# Editing a nanobody against a cation transport ATPase

The target was a cation transport ATPase from *Halobacteroides halobius*, possibly a single domain of it.

Target sequence: MINSCLGGVKLETANFKVKGITSPQAKSSIESALNKLEGVSQAKFNLKQERQGQVNVKFDKQKTKLKDLKTEVRATGYEVS

Starting nanobody, numbered sequentially along the chain: QVQLVETGGGSVQAGDSLTLSCAASERISSMEFVGWYRQVPGKEREPVAALIPVRDRANYADSVEGRFTISRDNAKNTMYLRMSSLKPEDTAVYYCAAFEAIPGGRLKSYWGQGTQVTVSS

The predicted pose of the binder on its target:
């Protein structure tokens, strides 16, 4: 358990929309890809409506960046705003 | 302009292996990510595998995890999809694609013409 063990490190929360959901496996694919990133402590995907959802990620900004989170989700095959 | 050319498609039997190649006219390492997609007639194109060059990370669709491997050869500027334990449901036209980051947080996509993979029982 590494949360709070680094003094001065702030965990960030990112929220972003995902569109173009074409697979019933989208939740598992997105969450798995994000949880594999170093510095991600929690990643959740919630389908909101027709072919759209929202990602919520808690992460260590010293180990990964918002850009990296978005790239991982895009690489699973979906659009990110 | 990025040009992508797929090769290596063909007809095989269930359980066989096949490797697809995608030669790129620009450096794969300069892309935000590159990947393989497939399409069965009458269905939407679906993701199969992707590679994020800056992190050297691969992602796979659940249906191919453990059977397919995406890789690259930077010297040849070529990416590959090694497909093993092929099943009839893997039959599709396979496309390689590259996604270039452009200003405004947008992506510009480049697609090959596709190569047919047919797996018989």
């Amino acid at each position: 358990m590494i949360n709070s063990c680094l003094g001065g490190v702030k965990l960030e929360t990112a929220n972003f929309k995902v569109k173009g959901i074409t697979s019933p496996q989208a939740k598992s694919s997105i969450e798995s890809a994000l949880n594999k990133l170093e510095g991600v402590s929690q990643a959740k995907f919630n389908l909101k409506q027709e072919r759209q959802g929202q990602v919520n990620v808690k992460f260590d900004k010293q180990k990964t960046k918002l850009k990296d989170l978005k790239t991982e989700v895009r690489a699973t095959g979906y659009e990110v705003s | 302009q990025v040009q992508l050319v797929e090769t290596g498609g063909g007809s095989v039997q269930a359980g066989d292996s096949l490797t697809l190649s995608c030669a790129a006219s620009e450096r794969i390492s300069s892309m935000e990510f590159v990947g393989w997609y497939r399409q069965v007639p009458g269905k939407e194109r679906e993701p199969v595998a992707a590679l994020i060059p800056v992190r050297d990370r691969a992602n796979y669709a659940d249906s191919v995890e453990g059977r397919f491997t995406i890789s690259r050869d930077n010297a040849k500027n070529t990416m590959y999809l090694r497909m093993s334990s092929l099943k009839p449901e893997d039959t599709a036209v396979y496309y390689c694609a590259a996604f270039e980051a452009i200003p405004g947080g947008r992506l510009k996509s480049y697609w090959g013409q596709g190569t047919q993979v047919t797996v018989s029982s």

Nothing was measured in the lab: every structure and outcome here came from a computational prediction.

## R106D

The first variant reversed the charge of the binder's R106, a CDR3 residue with no steady target contact. The prediction suggested essentially unchanged binding, so the starting design remained the parent. D106 found no steady partner either, which may explain why its charge mattered little here.

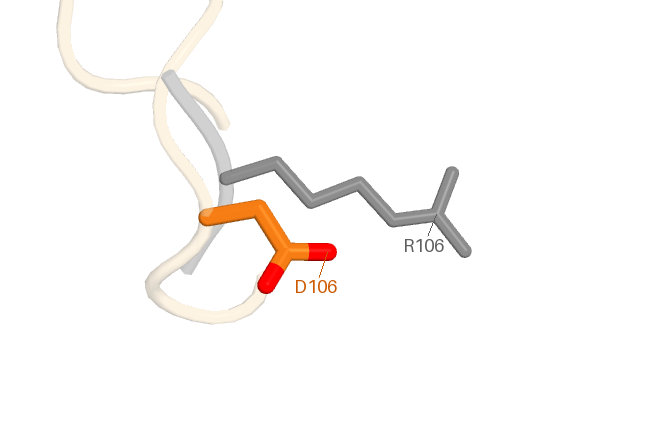
R106D, with no target residue near enough to draw; close-ups show old side chains in gray, new ones in orange and target residues in blue. Only one of the repeated predictions is pictured each time, with dashes for its possible hydrogen bonds; some don't hold up in repeat predictions, and the text doesn't count them.

## A58T

A58, in the binder's CDR2, also lacked a steady contact. With threonine there, affinity was expected to rise, and A58T became the parent. T58 stayed off the target, while the binder's R55 and D62 stopped packing against the target's L37 and Q25, respectively. These contacts did not explain the gain.

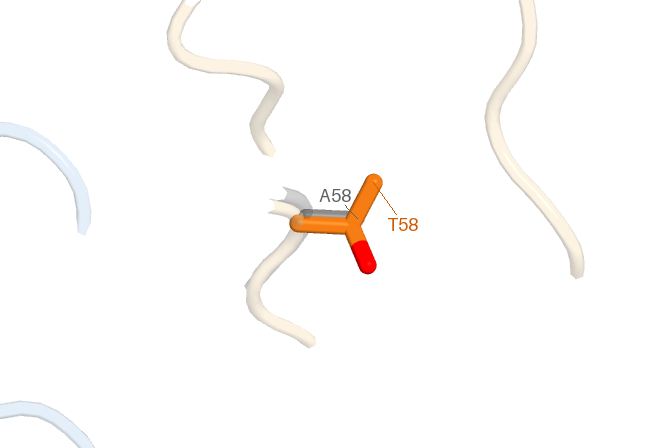
A58T, with no target residue close enough to be shown.

## E32L

In CDR1, E32 packed against and hydrogen-bonded to the target's T71, and formed a salt bridge with its R74. Leucine was judged destabilizing for the modelled complex and was dropped. L32 still lay against T71, but a hydrocarbon side chain can neither accept a hydrogen bond nor pair with a charge. Packing alone was probably too little for this polar patch.

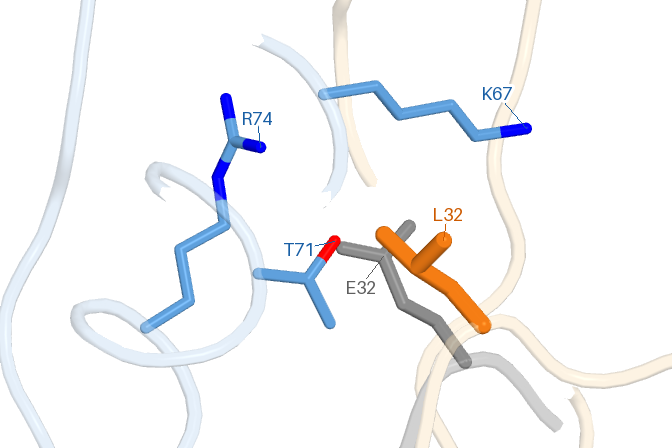
E32L beside the target's K67, T71 and R74.

## R57N and G105D

R57 in CDR2 lay against the target's L37 and E72, forming a salt bridge with the latter. G105 in CDR3 made a backbone hydrogen bond to the target's R74. The double variant roughly preserved predicted binding, and the parent stayed.

N57 hydrogen-bonded to E72, while D105 took up a salt bridge with R74 and the binder's E32 lost its own. Gains and losses may have cancelled, though the edits could not be judged separately.

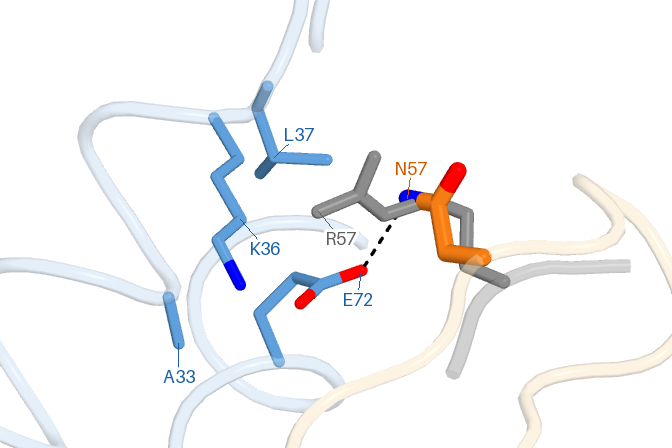
R57N with the target's A33, K36, L37 and E72.

## I52T and R57S

I52 in CDR2 rested on the target's helical T71, E72 and A75, and R57 paired with E72. According to the model, this variant likely diminished binding severely, and it was discarded. No reliable bound arrangement emerged, so new contacts could not be read. Shrinking both residues plausibly removed hydrophobic cover and a charge pair at once, but neither edit could be blamed alone.

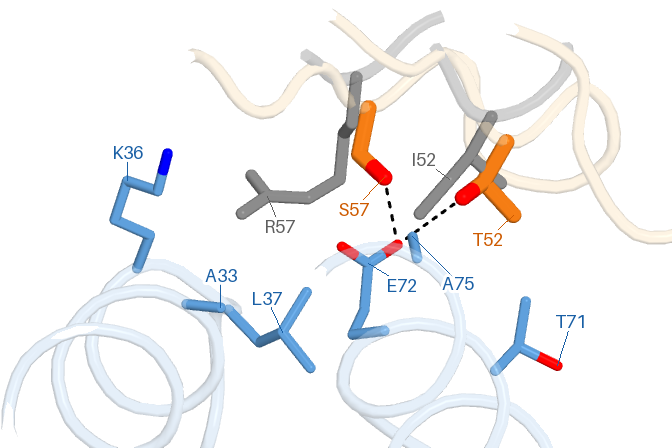
I52T and R57S near the target's A33, K36, L37, T71, E72 and A75.

## F33L and N59L

F33 in CDR1 packed against the target's R74 and A75, while N59 in CDR2 only grazed its A33, E72 and A75. Predicted affinity fell relative to the parent, which was kept.

L33 retained the same partners and L59 settled on A75. However, the binder's E32 lost its bridge to the target's R74, and R57 left the target's L37. Leucine may have covered the helix less well than the flat phenyl ring, although either edit could have been responsible.

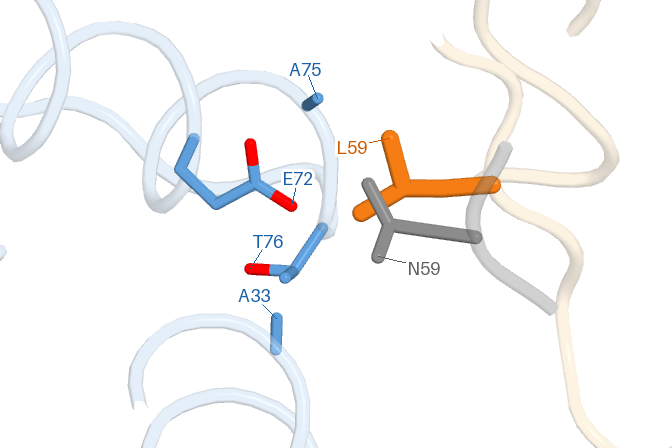
N59L with the target's A33, E72, A75 and T76.

## L107V

L107 in CDR3 packed against the target's R74. Modelling the shorter valine suggested better binding, and this variant became the parent, carrying A58T along. V107 touched the same arginine, so no new contact accounted for the gain. A compact side chain may simply have fitted better beside it.

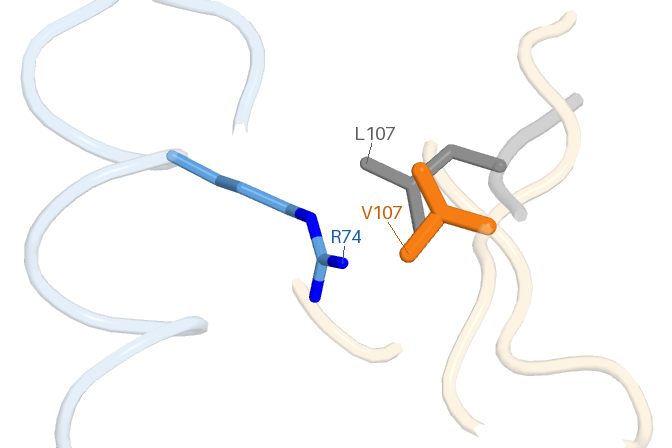
L107V next to the target's R74.

## G105D and R106D

G105 hydrogen-bonded through its backbone to the target's R74, which the binder's R106 only brushed. With aspartate at both positions, affinity was expected to rise, and both edits entered the parent.

D105 kept the backbone bond and packed against the target's K67, while D106 formed a salt bridge with R74. Elsewhere, the binder's E32 lost its bridge to R74, and R55 gained one to the target's E72 while giving up packing on its D68. An acidic loop plausibly suited the basic stretch formed by the target's K67, K70 and R74. Each edit had appeared earlier without a gain, so the benefit seemed to depend on their pairing or on the updated parent.

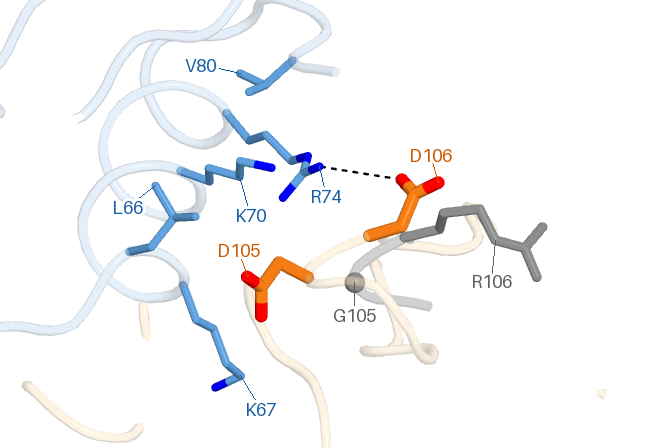
G105D and R106D with the target's L66, K67, K70, R74 and V80.

## A50V and R55K

Both edits lay in CDR2. A50 sat against the target's A75, while R55 packed on its L37 and E72 and formed salt bridges with D68 and E72. The computed verdict was strongly destabilizing, and the variant was set aside.

The model could not place this binder with confidence. Valine may have crowded a close alanine-to-alanine contact, or lysine may have failed to span acids that arginine's broad guanidinium group could reach. The variant did not distinguish these possibilities.

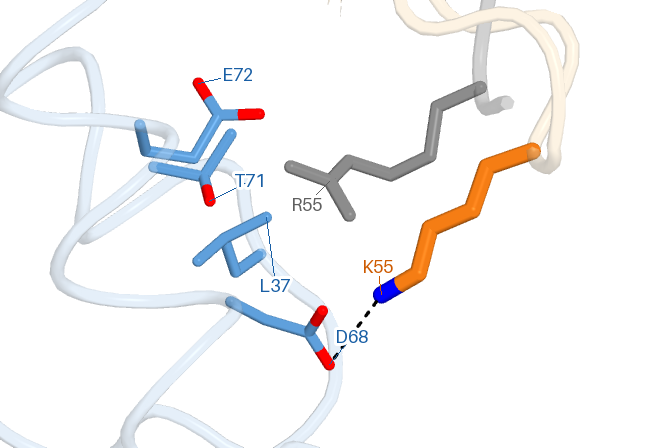
R55K near the target's L37, D68, T71 and E72.

## F33L and D105W

F33 covered the target's R74 and A75, and D105 touched its K67 and made the backbone bond to R74. This variant showed diminished predicted binding and was not kept.

L33 held the same partners, and W105 added packing on the target's L66 while keeping the old contacts. The binder's framework residues Y37 and E44 also gained packing, yet touching more of the target did not mean a better prediction. Losing an acid near the target's lysines may have hurt. F33L, now present in two weaker variants, was also a suspect, but was not isolated.

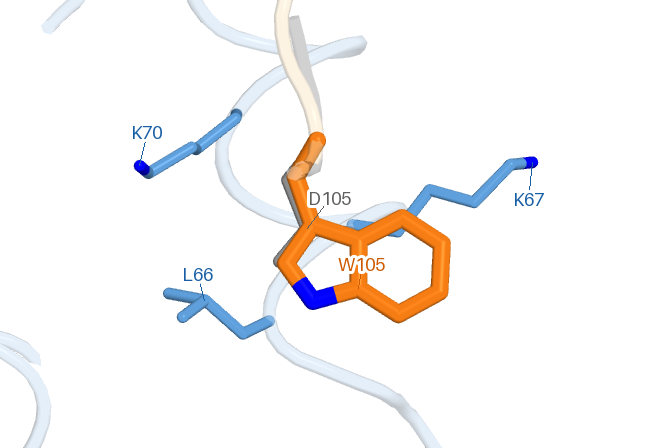
D105W with the target's L66, K67 and K70.

## A101S

A101 in CDR3 made only glancing contact with the target's K67. The model indicated that serine likely had little effect on binding, so the parent stood. S101 hydrogen-bonded to K67, and the binder's E32 regained its bridge to the target's R74. Such polar contacts replace bonds to water, which may be why they brought no clear net benefit.

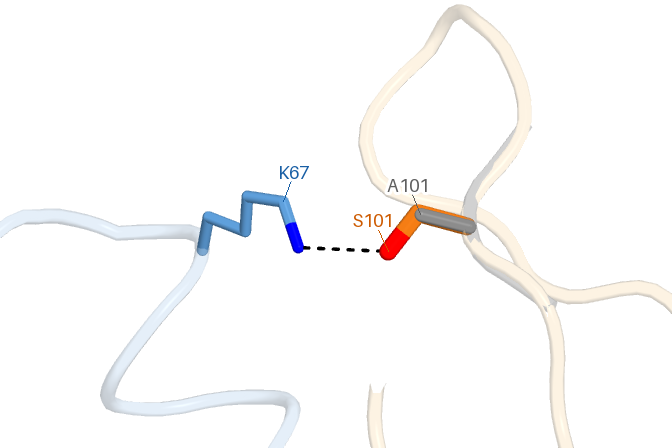
A101S beside the target's K67.

## V107I

V107 packed against the target's R74, and isoleucine lengthened it by one carbon. Predicted affinity dropped far below that of the parent, so valine stayed.

I107 still touched R74, but the binder's D106 lost its salt bridge to it. D105 also stopped packing on the target's K67 and paired with its K70. The extra bulk may have shifted the loop, consistent with valine also having outperformed the larger leucine.

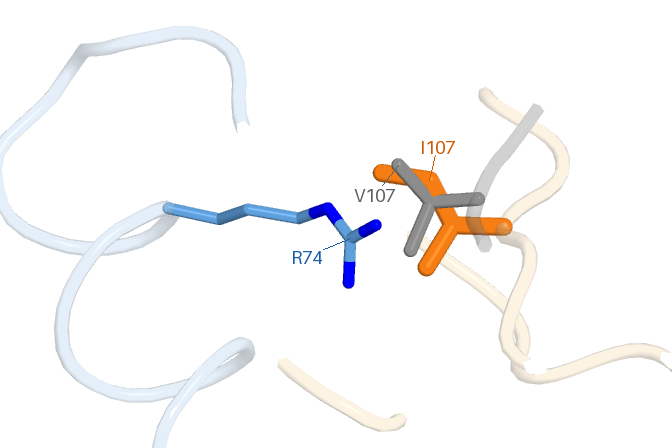
V107I against the target's R74.

## N59L

This variant changed only N59, which lightly touched the target's A33, E72 and A75. The calculation suggested about the same binding, and the edit was not adopted. L59 packed on A75, and the binder's framework residue P47 gained contact with the target's T76, without evident benefit. This made F33L the likelier cause of the earlier loss with F33L and N59L, although the parent had since changed.

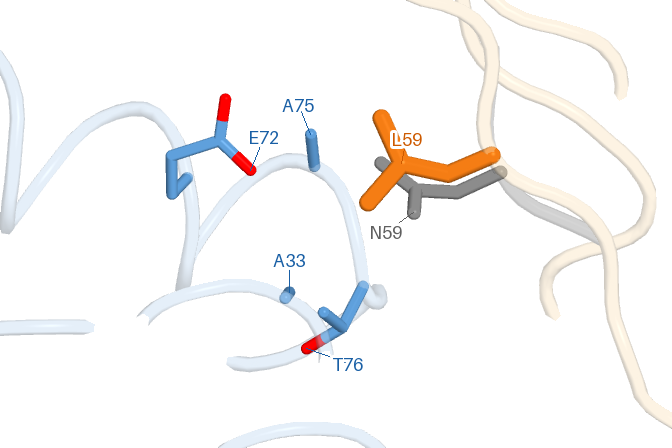
N59L among the target's A33, E72, A75 and T76.

## E32D and N59P

E32 now formed a salt bridge with the target's K67, besides packing on and hydrogen-bonding to its T71. N59 remained at the edge of contact. With both edits, affinity was expected to fall, and the parent was retained.

D32 kept the glutamate's contacts, and P59 hardly reached the target. However, the binder's R55 lost its bridge to the target's E72, and D105 came off the target's K67. The shorter acid may have pulled the binder out of position, or proline may have strained CDR2.

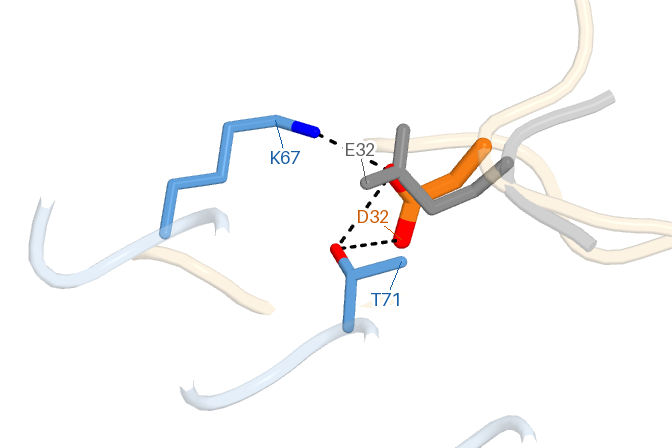
E32D with the target's K67 and T71.

## R57Q

R57 formed a salt bridge with the target's E72, but also lay against its like-charged K36. Glutamine was predicted to destabilize binding and was not carried forward.

Q57 hydrogen-bonded to E72, and the binder's I52 lost its packing on that residue. The salt bridge was apparently worth more than relief from the nearby positive charge. R57N had been tolerated earlier, but alongside G105D, which may have masked a similar cost.

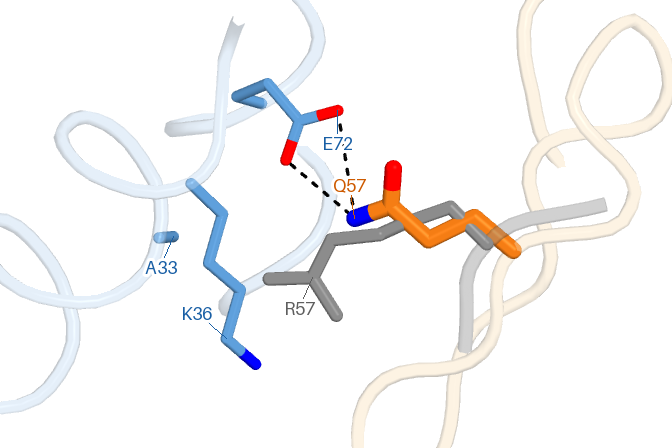
R57Q near the target's A33, K36 and E72.

## F33M

F33 packed against the target's R74 and A75. With methionine, the parent's predicted affinity was roughly retained, and the parent stayed in place. M33 covered the same residues, while the binder's N59 gained packing on the target's A75 and T76, and D105 on its K70. An aromatic ring therefore seemed dispensable, perhaps because long, flexible methionine could fill the space better than branched leucine.

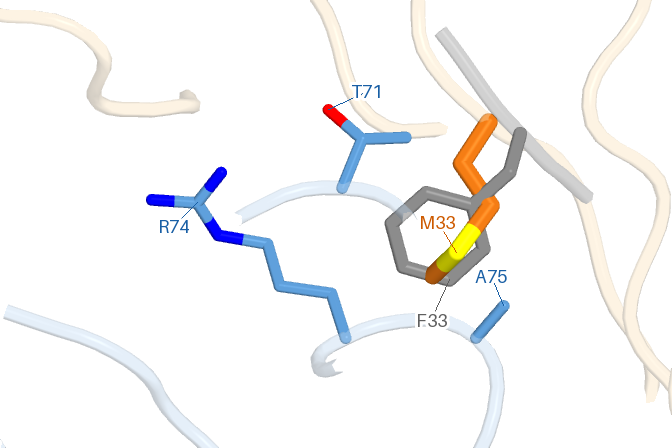
F33M with the target's T71, R74 and A75.

## The resulting design

The best design carried A58T, G105D, R106D and L107V. Its predicted binding was far better than the starting nanobody's, though its modelled interface was only moderately confident.

Final sequence: QVQLVETGGGSVQAGDSLTLSCAASERISSMEFVGWYRQVPGKEREPVAALIPVRDRTNYADSVEGRFTISRDNAKNTMYLRMSSLKPEDTAVYYCAAFEAIPGDDVKSYWGQGTQVTVSS

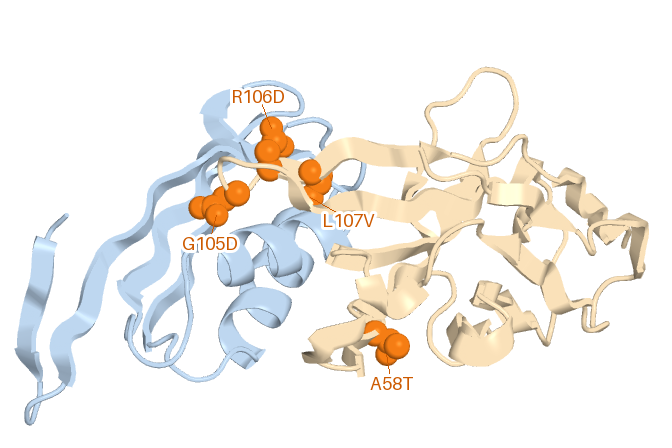
The whole final complex, with the target in pale blue, the binder in pale orange and side chains changed from the start as orange spheres.

## What the predictions favored

The modelled interface centred on the target's helix from L66 to T76. The predictions favored matching its charges: binder acids E32, D105 and D106 toward the target's K67 and R74, and binder arginines R55 and R57 toward its D68 and E72.

The binder's A50, I52 and F33 supplied nonpolar cover around the target's A75, with methionine also tolerated at 33. Binder position 107 favored compact valine beside the target's R74. Threonine was preferred at binder position 58, for reasons the contacts left open.

The predictions argued against leucine at binder position 32, glutamine at 57 and especially isoleucine at 107. F33L was suspect, and the pairs I52T with R57S and A50V with R55K were strongly disfavored. Added contacts at positions 59 and 101 brought no clear gain, so the predictions favored complementary charge and close fit over simply touching more of the target.